# Fitting a nanobody to an AbiEi antitoxin domain

A surface that mixes hydrophobic side chains, charges and exposed backbone poses a chemical problem: a binder must cover the oily parts without leaving buried polar groups unpaired. The target here, a Burkholderiaceae transcriptional regulator containing an AbiEi antitoxin N-terminal domain, presents such a surface. All structures and outcomes below are computed, and none is measured.

Target sequence: MLQKLTRDVQTLMDLAVRGQPFDRRYVASIGVLPAKLPVLVKNGWLNELSENAYLLRGDKPTVEGTVAYLSRHVPNLHIAGRSALDRRGIRHFLYVRERVHLRGTGSFIFPVWAKALLLLRYEQRPLFDSDLDACYAVSALPLKHHDVMVSHRERAIIELLADSDRGELEHATNLVSELRTIRPVVLQTLADHCLRRDLILTLKALSEDQGHQWASELRC

Starting nanobody: QLQLVETGGGLVKPGGSLRLSCVVSGFLVEYQALAWVRQAPGKELEWVSDIVVLEGKTYYADSVKGRFTISTDNAKNTLYLQMSSLKPEDTAVYYCARLYGVNPSRIDYWGQGTQVTVSS

Computed backbone of the complex, before any changes:
């Protein structure tokens, strides 16, 4: 019993990603029986953040680790809008602590710890019709967490405009001014499938005002 | 296993004070939403107070507002309820609880409770 539990703890220490909560499915995938989790918590080897969310003792959840964990539970979850632009190098000004914008499919009751850690804004309303792959122009960042999906710049700017109220348009305008590298075919594909035509018209108008060559090619 | 252990209850005269403690093991208080709930004899459970620890955001039922204070000590992994100006209506078993979700919040773990009796 004790020797088997020590081996289970060593497996978790070797394979679990620090800062990323793990669940029953994960521990099963690495050869640890999920039924062992309550014993490991009781013996002080794990802390439970919420039902089915565990960390090794001494570990703390990180933003990326939390998004990776949530991605196992929320279909098509990805970092979106302003948060995606920031991670792809498009940032106009600094904030002390910023809200993490996520998009995904369907409703989900997020654990309080995750919402508080991320200052989470989650949007489930689709921007694109069902003929477009839900993860089109979404991928992990190079040399970053491979389970954390992030909108590409073309998708993220449309998402930003969807998240912006009229009073926040100046911020969106500033971020559009930084969009020098845009793949016209990808942007056009997103535009063709966008359920909010007003956002595409706004994007074209803002981009033309700022002289972006790709803006004249964008068909509405 | 997760444990929430309440202490600090007892018999107190009206107008008196008590501090309830809830020592937690199996999870870190810092990352949680935690609540105090109570049940008087023959009555339904009543939500007393809650806290979202990372945000420092607190809530109090109208019946206790201004008299009770919820707080945590993350280093001791402990939740507190400071009760003052106690009334006979405050007589109940008080439970420490961990919350899951937001709107609606629900209780996913309970302590065994501690008795508070306010009588002249």
């Amino acid at each position: 019993m004790l020797q088997k539990l020590t081996r289970d703890v060593q497996t978790l220490m070797d394979l679990a990603v620090r800062g990323q909560p793990f669940d029953r499915r994960y521990v099963a995938s690495i050869g640890v029986l999920p039924a062992k989790l309550p014993v490991l918590v009781k013996n002080g080897w794990l802390n439970e953040l919420s039902e089915n969310a565990y960390l090794l003792r001494g570990d703390k959840p990180t933003v990326e680790g939390t998004v990776a964990y949530l991605s196992r539970h929320v279909p098509n979850l990805h970092i979106a809008g302003r948060s995606a632009l920031d991670r792809r190098g498009i940032r106009h000004f600094l904030y002390v602590r910023e809200r993490v914008h996520l998009r995904g499919t369907g409703s989900f009751i997020f654990p309080v710890w995750a919402k508080a850690l991320l200052l989470l804004r989650y949007e489930q309303r689709p921007l694109f019709d069902s003929d477009l792959d839900a993860c089109y122009a979404v991928s992990a960042l190079p040399l970053k967490h491979h389970d954390v999906m992030v909108s590409h710049r073309e998708r993220a700017i449309i998402e930003l405009l969807a998240d912006s109220d009229r009073g926040e348009l100046e911020h969106a305008t500033n971020l559009v001014s930084e969009l020098r590298t845009i793949r016209p075919v990808v942007l056009q594909t997103l535009a063709d499938h966008c359920l909010r035509r007003d956002l595409i018209l706004t994007l074209k108008a803002l981009s033309e005002d700022q002289g972006h060559q790709w803006a004249s090619e964008l068909r509405c | 296993q997760l444990q929430l252990v309440e202490t600090g209850g007892g018999l107190v005269k009206p107008g008196g004070s008590l501090r309830l403690s809830c020592v937690v093991s199996g999870f870190l208080v810092e990352y949680q939403a935690l609540a105090w709930v109570r049940q008087a004899p023959g009555k339904e459970l009543e939500w007393v107070s809650d806290i979202v620890v990372l945000e420092g955001k607190t809530y109090y039922a109208d019946s206790v507002k201004g008299r009770f204070t919820i707080s945590t000590d993350n280093a001791k992994n402990t939740l507190y309820l400071q009760m003052s100006s106690l009334k006979p209506e405050d007589t109940a078993v008080y439970y420490c609880a961990r919350l899951y979700g937001v709107n609606p919040s629900r209780i996913d773990y309970w302590g065994q409770g501690t008795q508070v009796t306010v009588s002249s």

Numbering is sequential along each chain and follows no antibody scheme. Each design mutates the parent, the best nanobody so far, which changes only where stated.

## Design 1: L28H and E55F

Leu28 in CDR1 rests against target Asn47, and Glu55 in CDR2 against target Ala116. With both mutated, predicted binding is weaker. No reliable pose emerges, and neither mutation can be singled out.

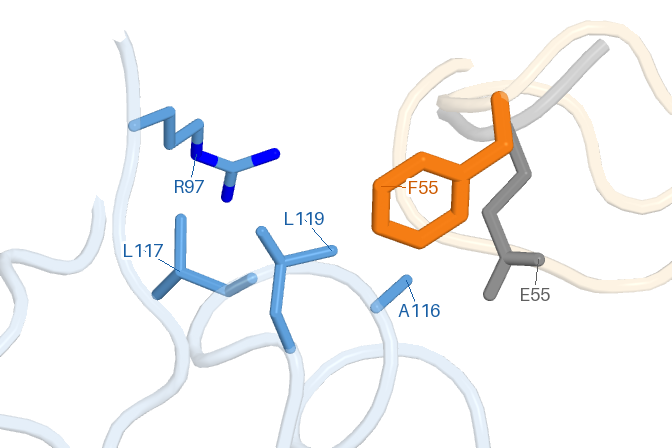
E55F overlaid on the parent's pose near target Ala116, Leu117 and Leu119, with the old side chain gray, the new one orange and target residues blue. Here and below, any dashes link polar atoms that lie close in one sampled model; the description keeps to bonds found in a majority of the models.

## Design 2: R98P

Arg98 in CDR3 forms a salt bridge with target Glu48 and hydrogen-bonds to its backbone. Predicted affinity falls, and the pose becomes uncertain. The likely reason is that proline supplies neither charge nor a hydrogen-bond donor.

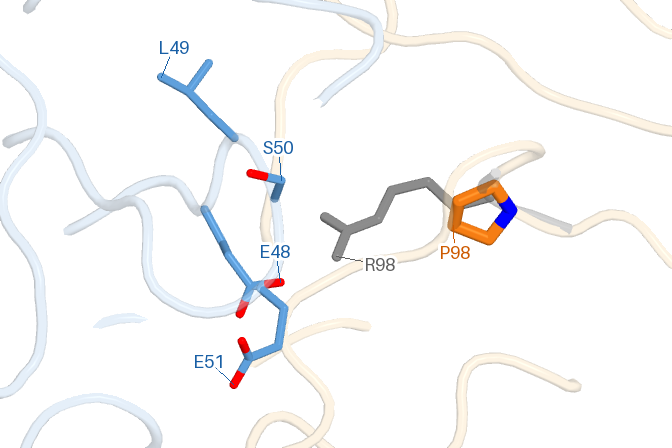
R98P overlaid on the parent's pose beside target Glu48 to Glu51.

## Design 3: R106K

Arg106 in CDR3 only grazes target Ile109. Lysine is predicted to diminish binding and leaves no dependable pose. The charge is conserved, and so faint a contact does not explain the loss.

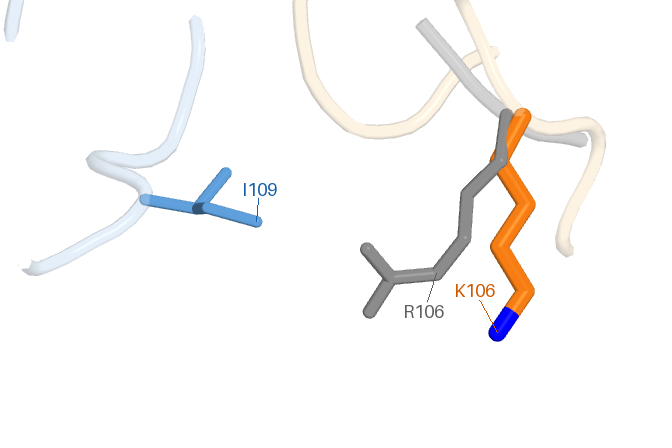
R106K beside target Ile109.

## Design 4: G101Q

Gly101 in CDR3 lightly brushes target Ile109, Phe110 and Val112. Predicted binding is much stronger, and this design becomes the parent. Gln101 itself only skims Ile109 and Val112, but the binder's Tyr100 gains a backbone-to-backbone hydrogen bond with Val112. Replacing flexible glycine may steady the loop for this pairing.

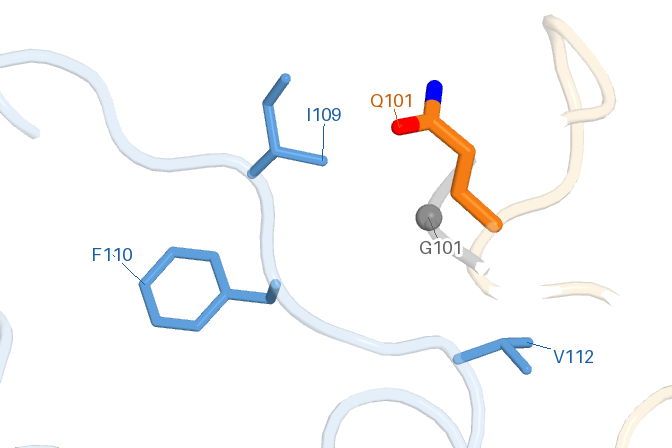
G101Q near target Ile109, Phe110 and Val112.

## Design 5: R106I

Arg106 still makes marginal contact with target Ile109. Predicted affinity falls sharply, with no reliable pose. Since lysine also fares poorly, arginine may support the loop in a way the target contacts do not reveal.

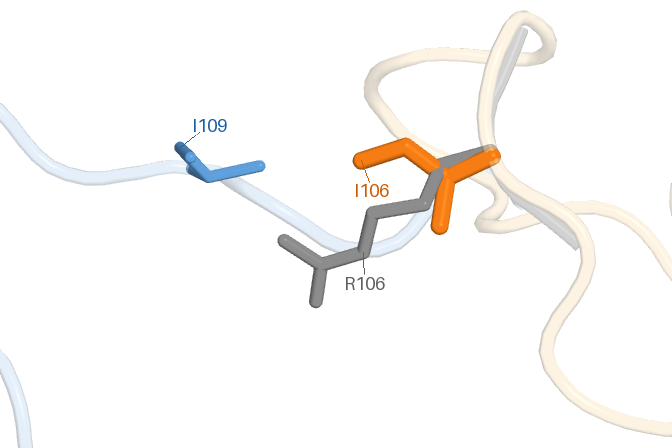
R106I overlaid on the parent's pose beside target Ile109.

## Design 6: V102E and R106K

In this parent, CDR3's Val102 lies against target Val112, while Arg106 grazes Ile109. Predicted binding is greatly reduced, and the pose is unresolved. R106K is unfavorable alone in design 3, so glutamate need not be responsible.

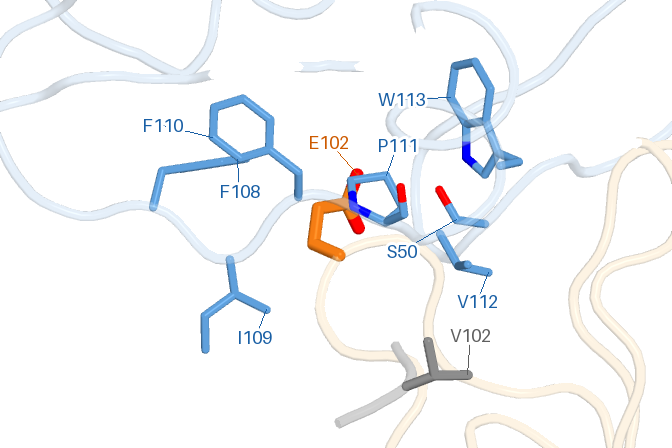
V102E overlaid on the parent's pose near target Ser50 and Phe108 to Trp113.

## Design 7: V52I and V102Q

Val52 in CDR2 and Val102 both contact target Val112. The modelled interface improves, and both mutations are carried forward.

Ile52 stays on Val112, while Gln102 meets Ile109. The binder's Gln101 now hydrogen-bonds to the backbone of target Leu49 and nestles against Ser50 and Pro111. In exchange, binder Ala33 leaves Val112, Tyr100 leaves Ser50, and Arg98 loses its bond to the Glu48 backbone. Better seating of Gln101 may explain the gain, though neither mutation can be credited alone.

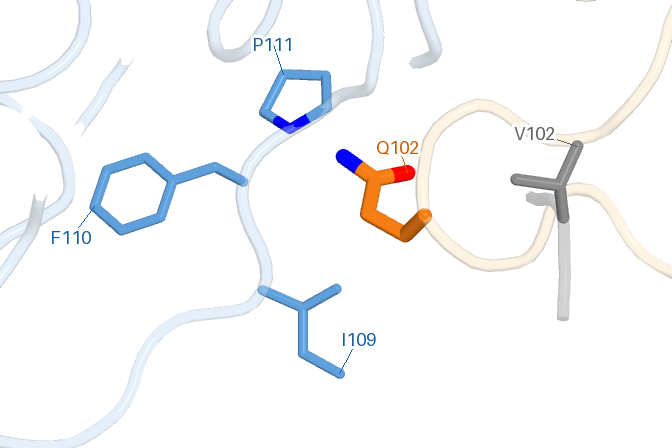
V102Q near target Ile109, Phe110 and Pro111, with the old binder overlaid on the new pose.

## Design 8: E55R and Y100N

Glu55 touches target Ala116, and Tyr100 in CDR3 now has no persistent target contact. Predicted affinity rises, making this the new parent.

Arg55 spans target Ala116 and Leu119, while Asn100 remains unengaged. Target Val112 gains contact with binder Gln101 and loses it with Pro104. Either arginine's longer reach or a resettled CDR3 could be responsible.

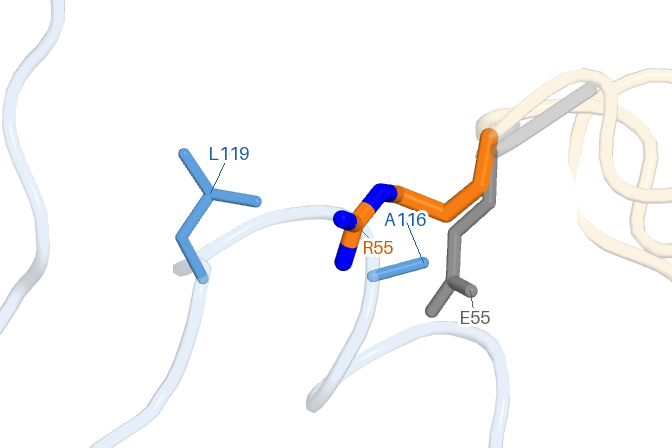
E55R beside target Ala116 and Leu119.

## Design 9: G26D and L28F

In CDR1, Gly26 pairs backbone to backbone with target Glu48, and Leu28 meets target Asn47. The modelled interface deteriorates. Phe28 retains Asn47, but Asp26 makes no lasting contact, suggesting that glycine permits the close approach this hydrogen bond needs.

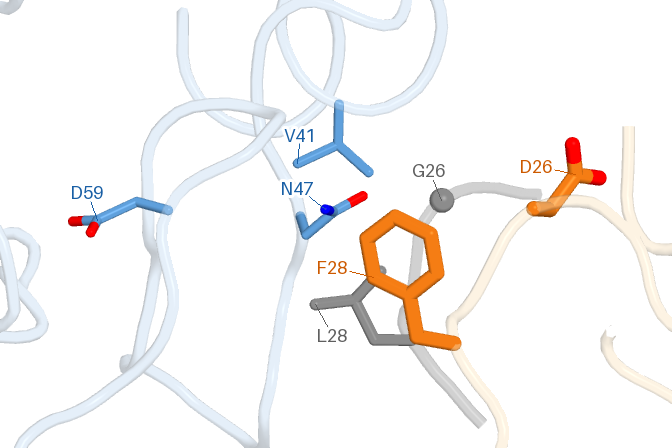
G26D and L28F near target Val41, Asn47 and Asp59.

## Design 10: R55L and Q102E

Arg55 covers target Ala116 and Leu119, and Gln102 rests on target Ile109. Predicted binding is essentially unchanged, so the parent stays. Leu55 keeps only Ala116, Glu102 keeps Ile109, and framework Gln1 picks up target Lys42. Unless the effects cancel, neither position seems to require a particular charge.

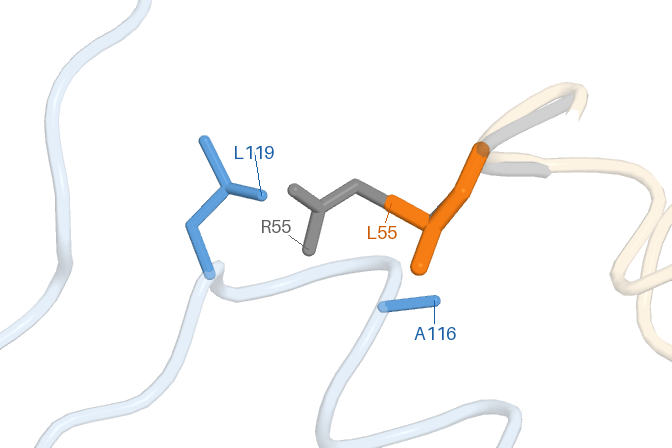
R55L beside target Ala116 and Leu119.

## Design 11: E30Y and R55Y

Glu30 in CDR1 forms a salt bridge with target Lys60, while Arg55 lies across Ala116 and Leu119. The tyrosines are predicted to diminish binding greatly.

Tyr30 finds no stable partner, and Tyr55 reaches only Ala116. Binder Leu54 shifts from target Leu117 to Trp113, and Gln101 loses its packing against Val112. The missing salt bridge and the displaced packing may both contribute.

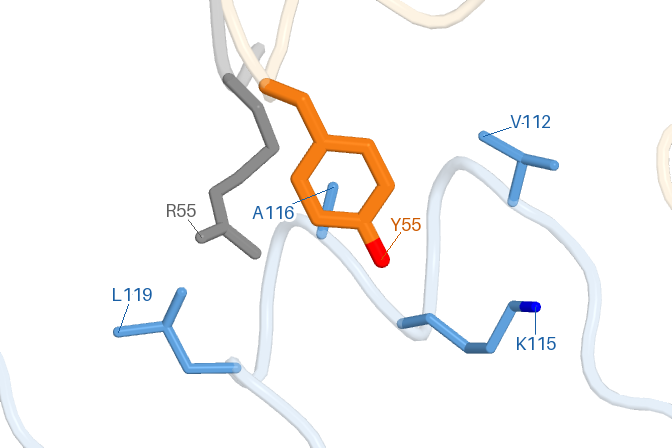
R55Y near target Val112, Lys115, Ala116 and Leu119.

## Design 12: Q32V and Q101I

Gln32 in CDR1 hydrogen-bonds to the backbone of target Leu49. Gln101 bonds to the target backbone at Leu49, Val112 and Trp113, and fits against Ser50, Pro111, Val112 and Trp113. Predicted binding is far weaker, with no trustworthy pose. Hydrocarbon side chains cannot form hydrogen bonds, so either mutation may leave target backbone groups unpaired.

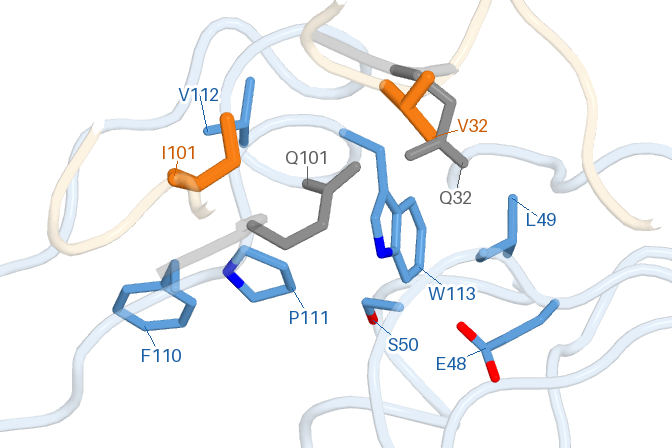
Q101I and Q32V overlaid on the parent's pose near target Leu49, Ser50, Pro111, Val112 and Trp113.

## Design 13: Y31M and R55W

Tyr31 in CDR1 lies against target Leu49, Lys60 and Pro61, and Arg55 against Ala116 and Leu119. The modelled interface deteriorates markedly.

Met31 trades Lys60 for Trp113, and Trp55 retains only Ala116. Binder Ile52 leaves Val112, and Gln101 loses its bond to Leu49. Removing one ring or adding the other may shift how the nanobody sits.

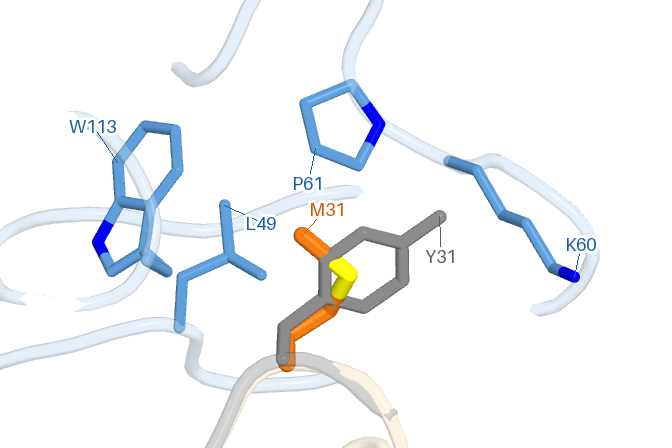
Y31M among target Leu49, Lys60, Pro61 and Trp113.

## Design 14: I52W

Ile52 makes hydrophobic contact with target Val112. With tryptophan, predicted affinity falls steeply and no clear pose remains. The indole ring is probably too large for this space.

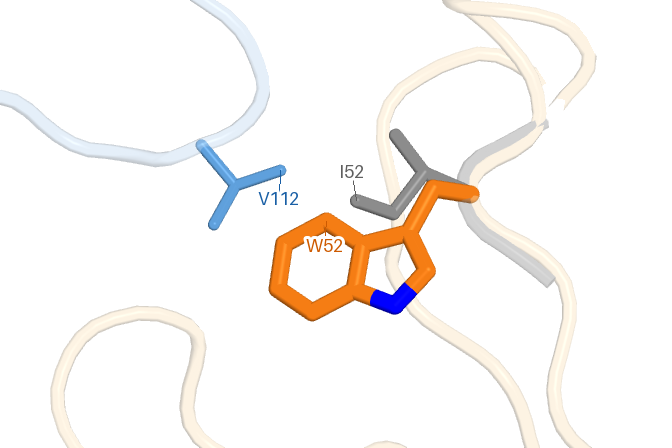
I52W overlaid on the parent's pose beside target Val112.

## Design 15: F27L and I52L

Phe27 in CDR1 skims target Asn47 and Glu48, and Ile52 sits against Val112. Predicted binding is about the same, and neither mutation is kept. Leu27 contacts Glu48 and Leu52 moves to Ala116, while binder Pro104 covers Val112 and Arg98 bonds to the Leu49 backbone. Aliphatic side chains of similar size appear interchangeable at position 52.

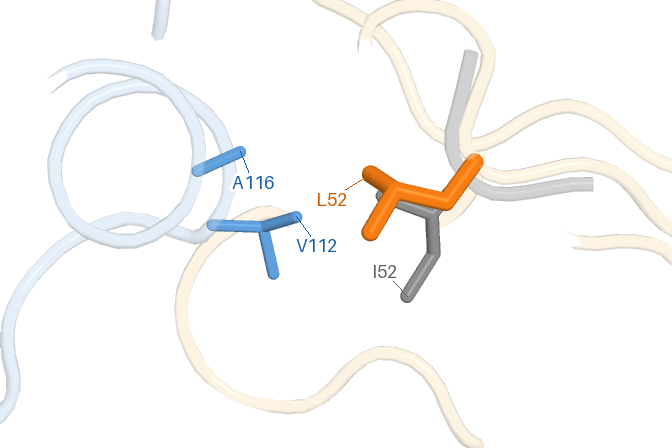
I52L near target Val112 and Ala116.

## Design 16: Q101G

Gln101 links the target's Leu49 and Ser50 to its Pro111 to Trp113 segment. Restoring glycine makes predicted binding much weaker. Only the backbone-to-backbone bond with Val112 survives, implying that the glutamine side chain itself contributes substantially.

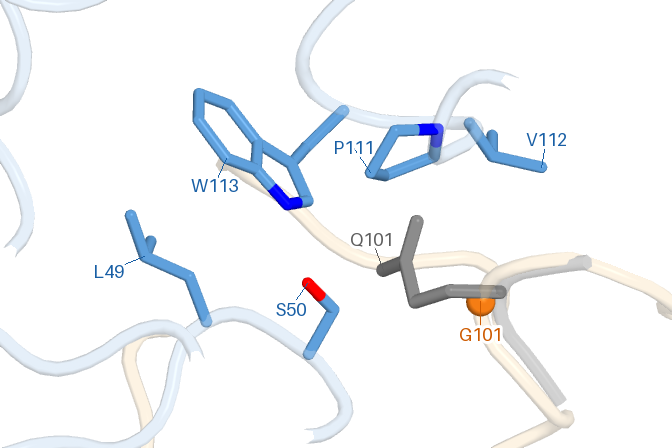
Q101G among target Leu49, Ser50, Pro111, Val112 and Trp113.

## What this target wants

The best overall is design 8, carrying V52I, E55R, Y100N, G101Q and V102Q. Its predicted binding is much stronger than the starting nanobody's, although its interface is modelled with only moderate confidence.

Final nanobody: QLQLVETGGGLVKPGGSLRLSCVVSGFLVEYQALAWVRQAPGKELEWVSDIIVLRGKTYYADSVKGRFTISTDNAKNTLYLQMSSLKPEDTAVYYCARLNQQNPSRIDYWGQGTQVTVSS

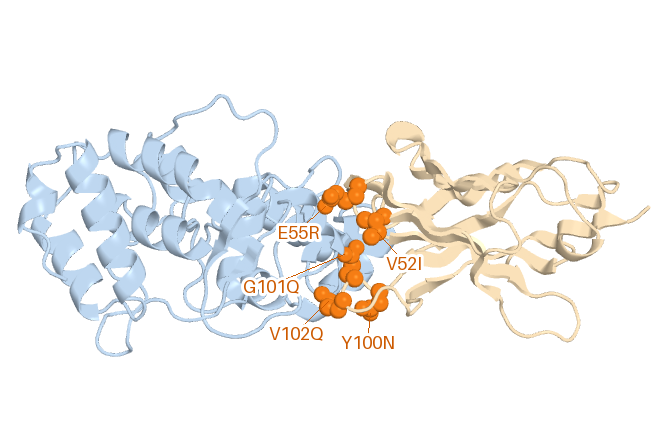
The final complex, with the target pale blue, the binder pale orange and side chains that differ from the start as orange spheres.

Most clearly, the predictions favor glutamine at binder position 101, bonding to target backbone at both the Leu49 strand and the Val112 helix. They also favor Arg98 opposite target Glu48, a medium aliphatic residue at 52 and, for unclear reasons, Arg106. Binder Leu54, never varied, covers target Ala116 and Leu117.

Paired mutations give less certain support to the binder's Gly26 and Gln32 for backbone hydrogen bonds, Glu30 for its salt bridge and Tyr31 for packing. Position 55 appears to accept arginine or leucine, and 102 glutamine or glutamate. Aromatics at 55 are suspect, though never tested alone. The predictions argue against proline at 98, tryptophan at 52 and removal of the polar side chains that pair with the target's backbone.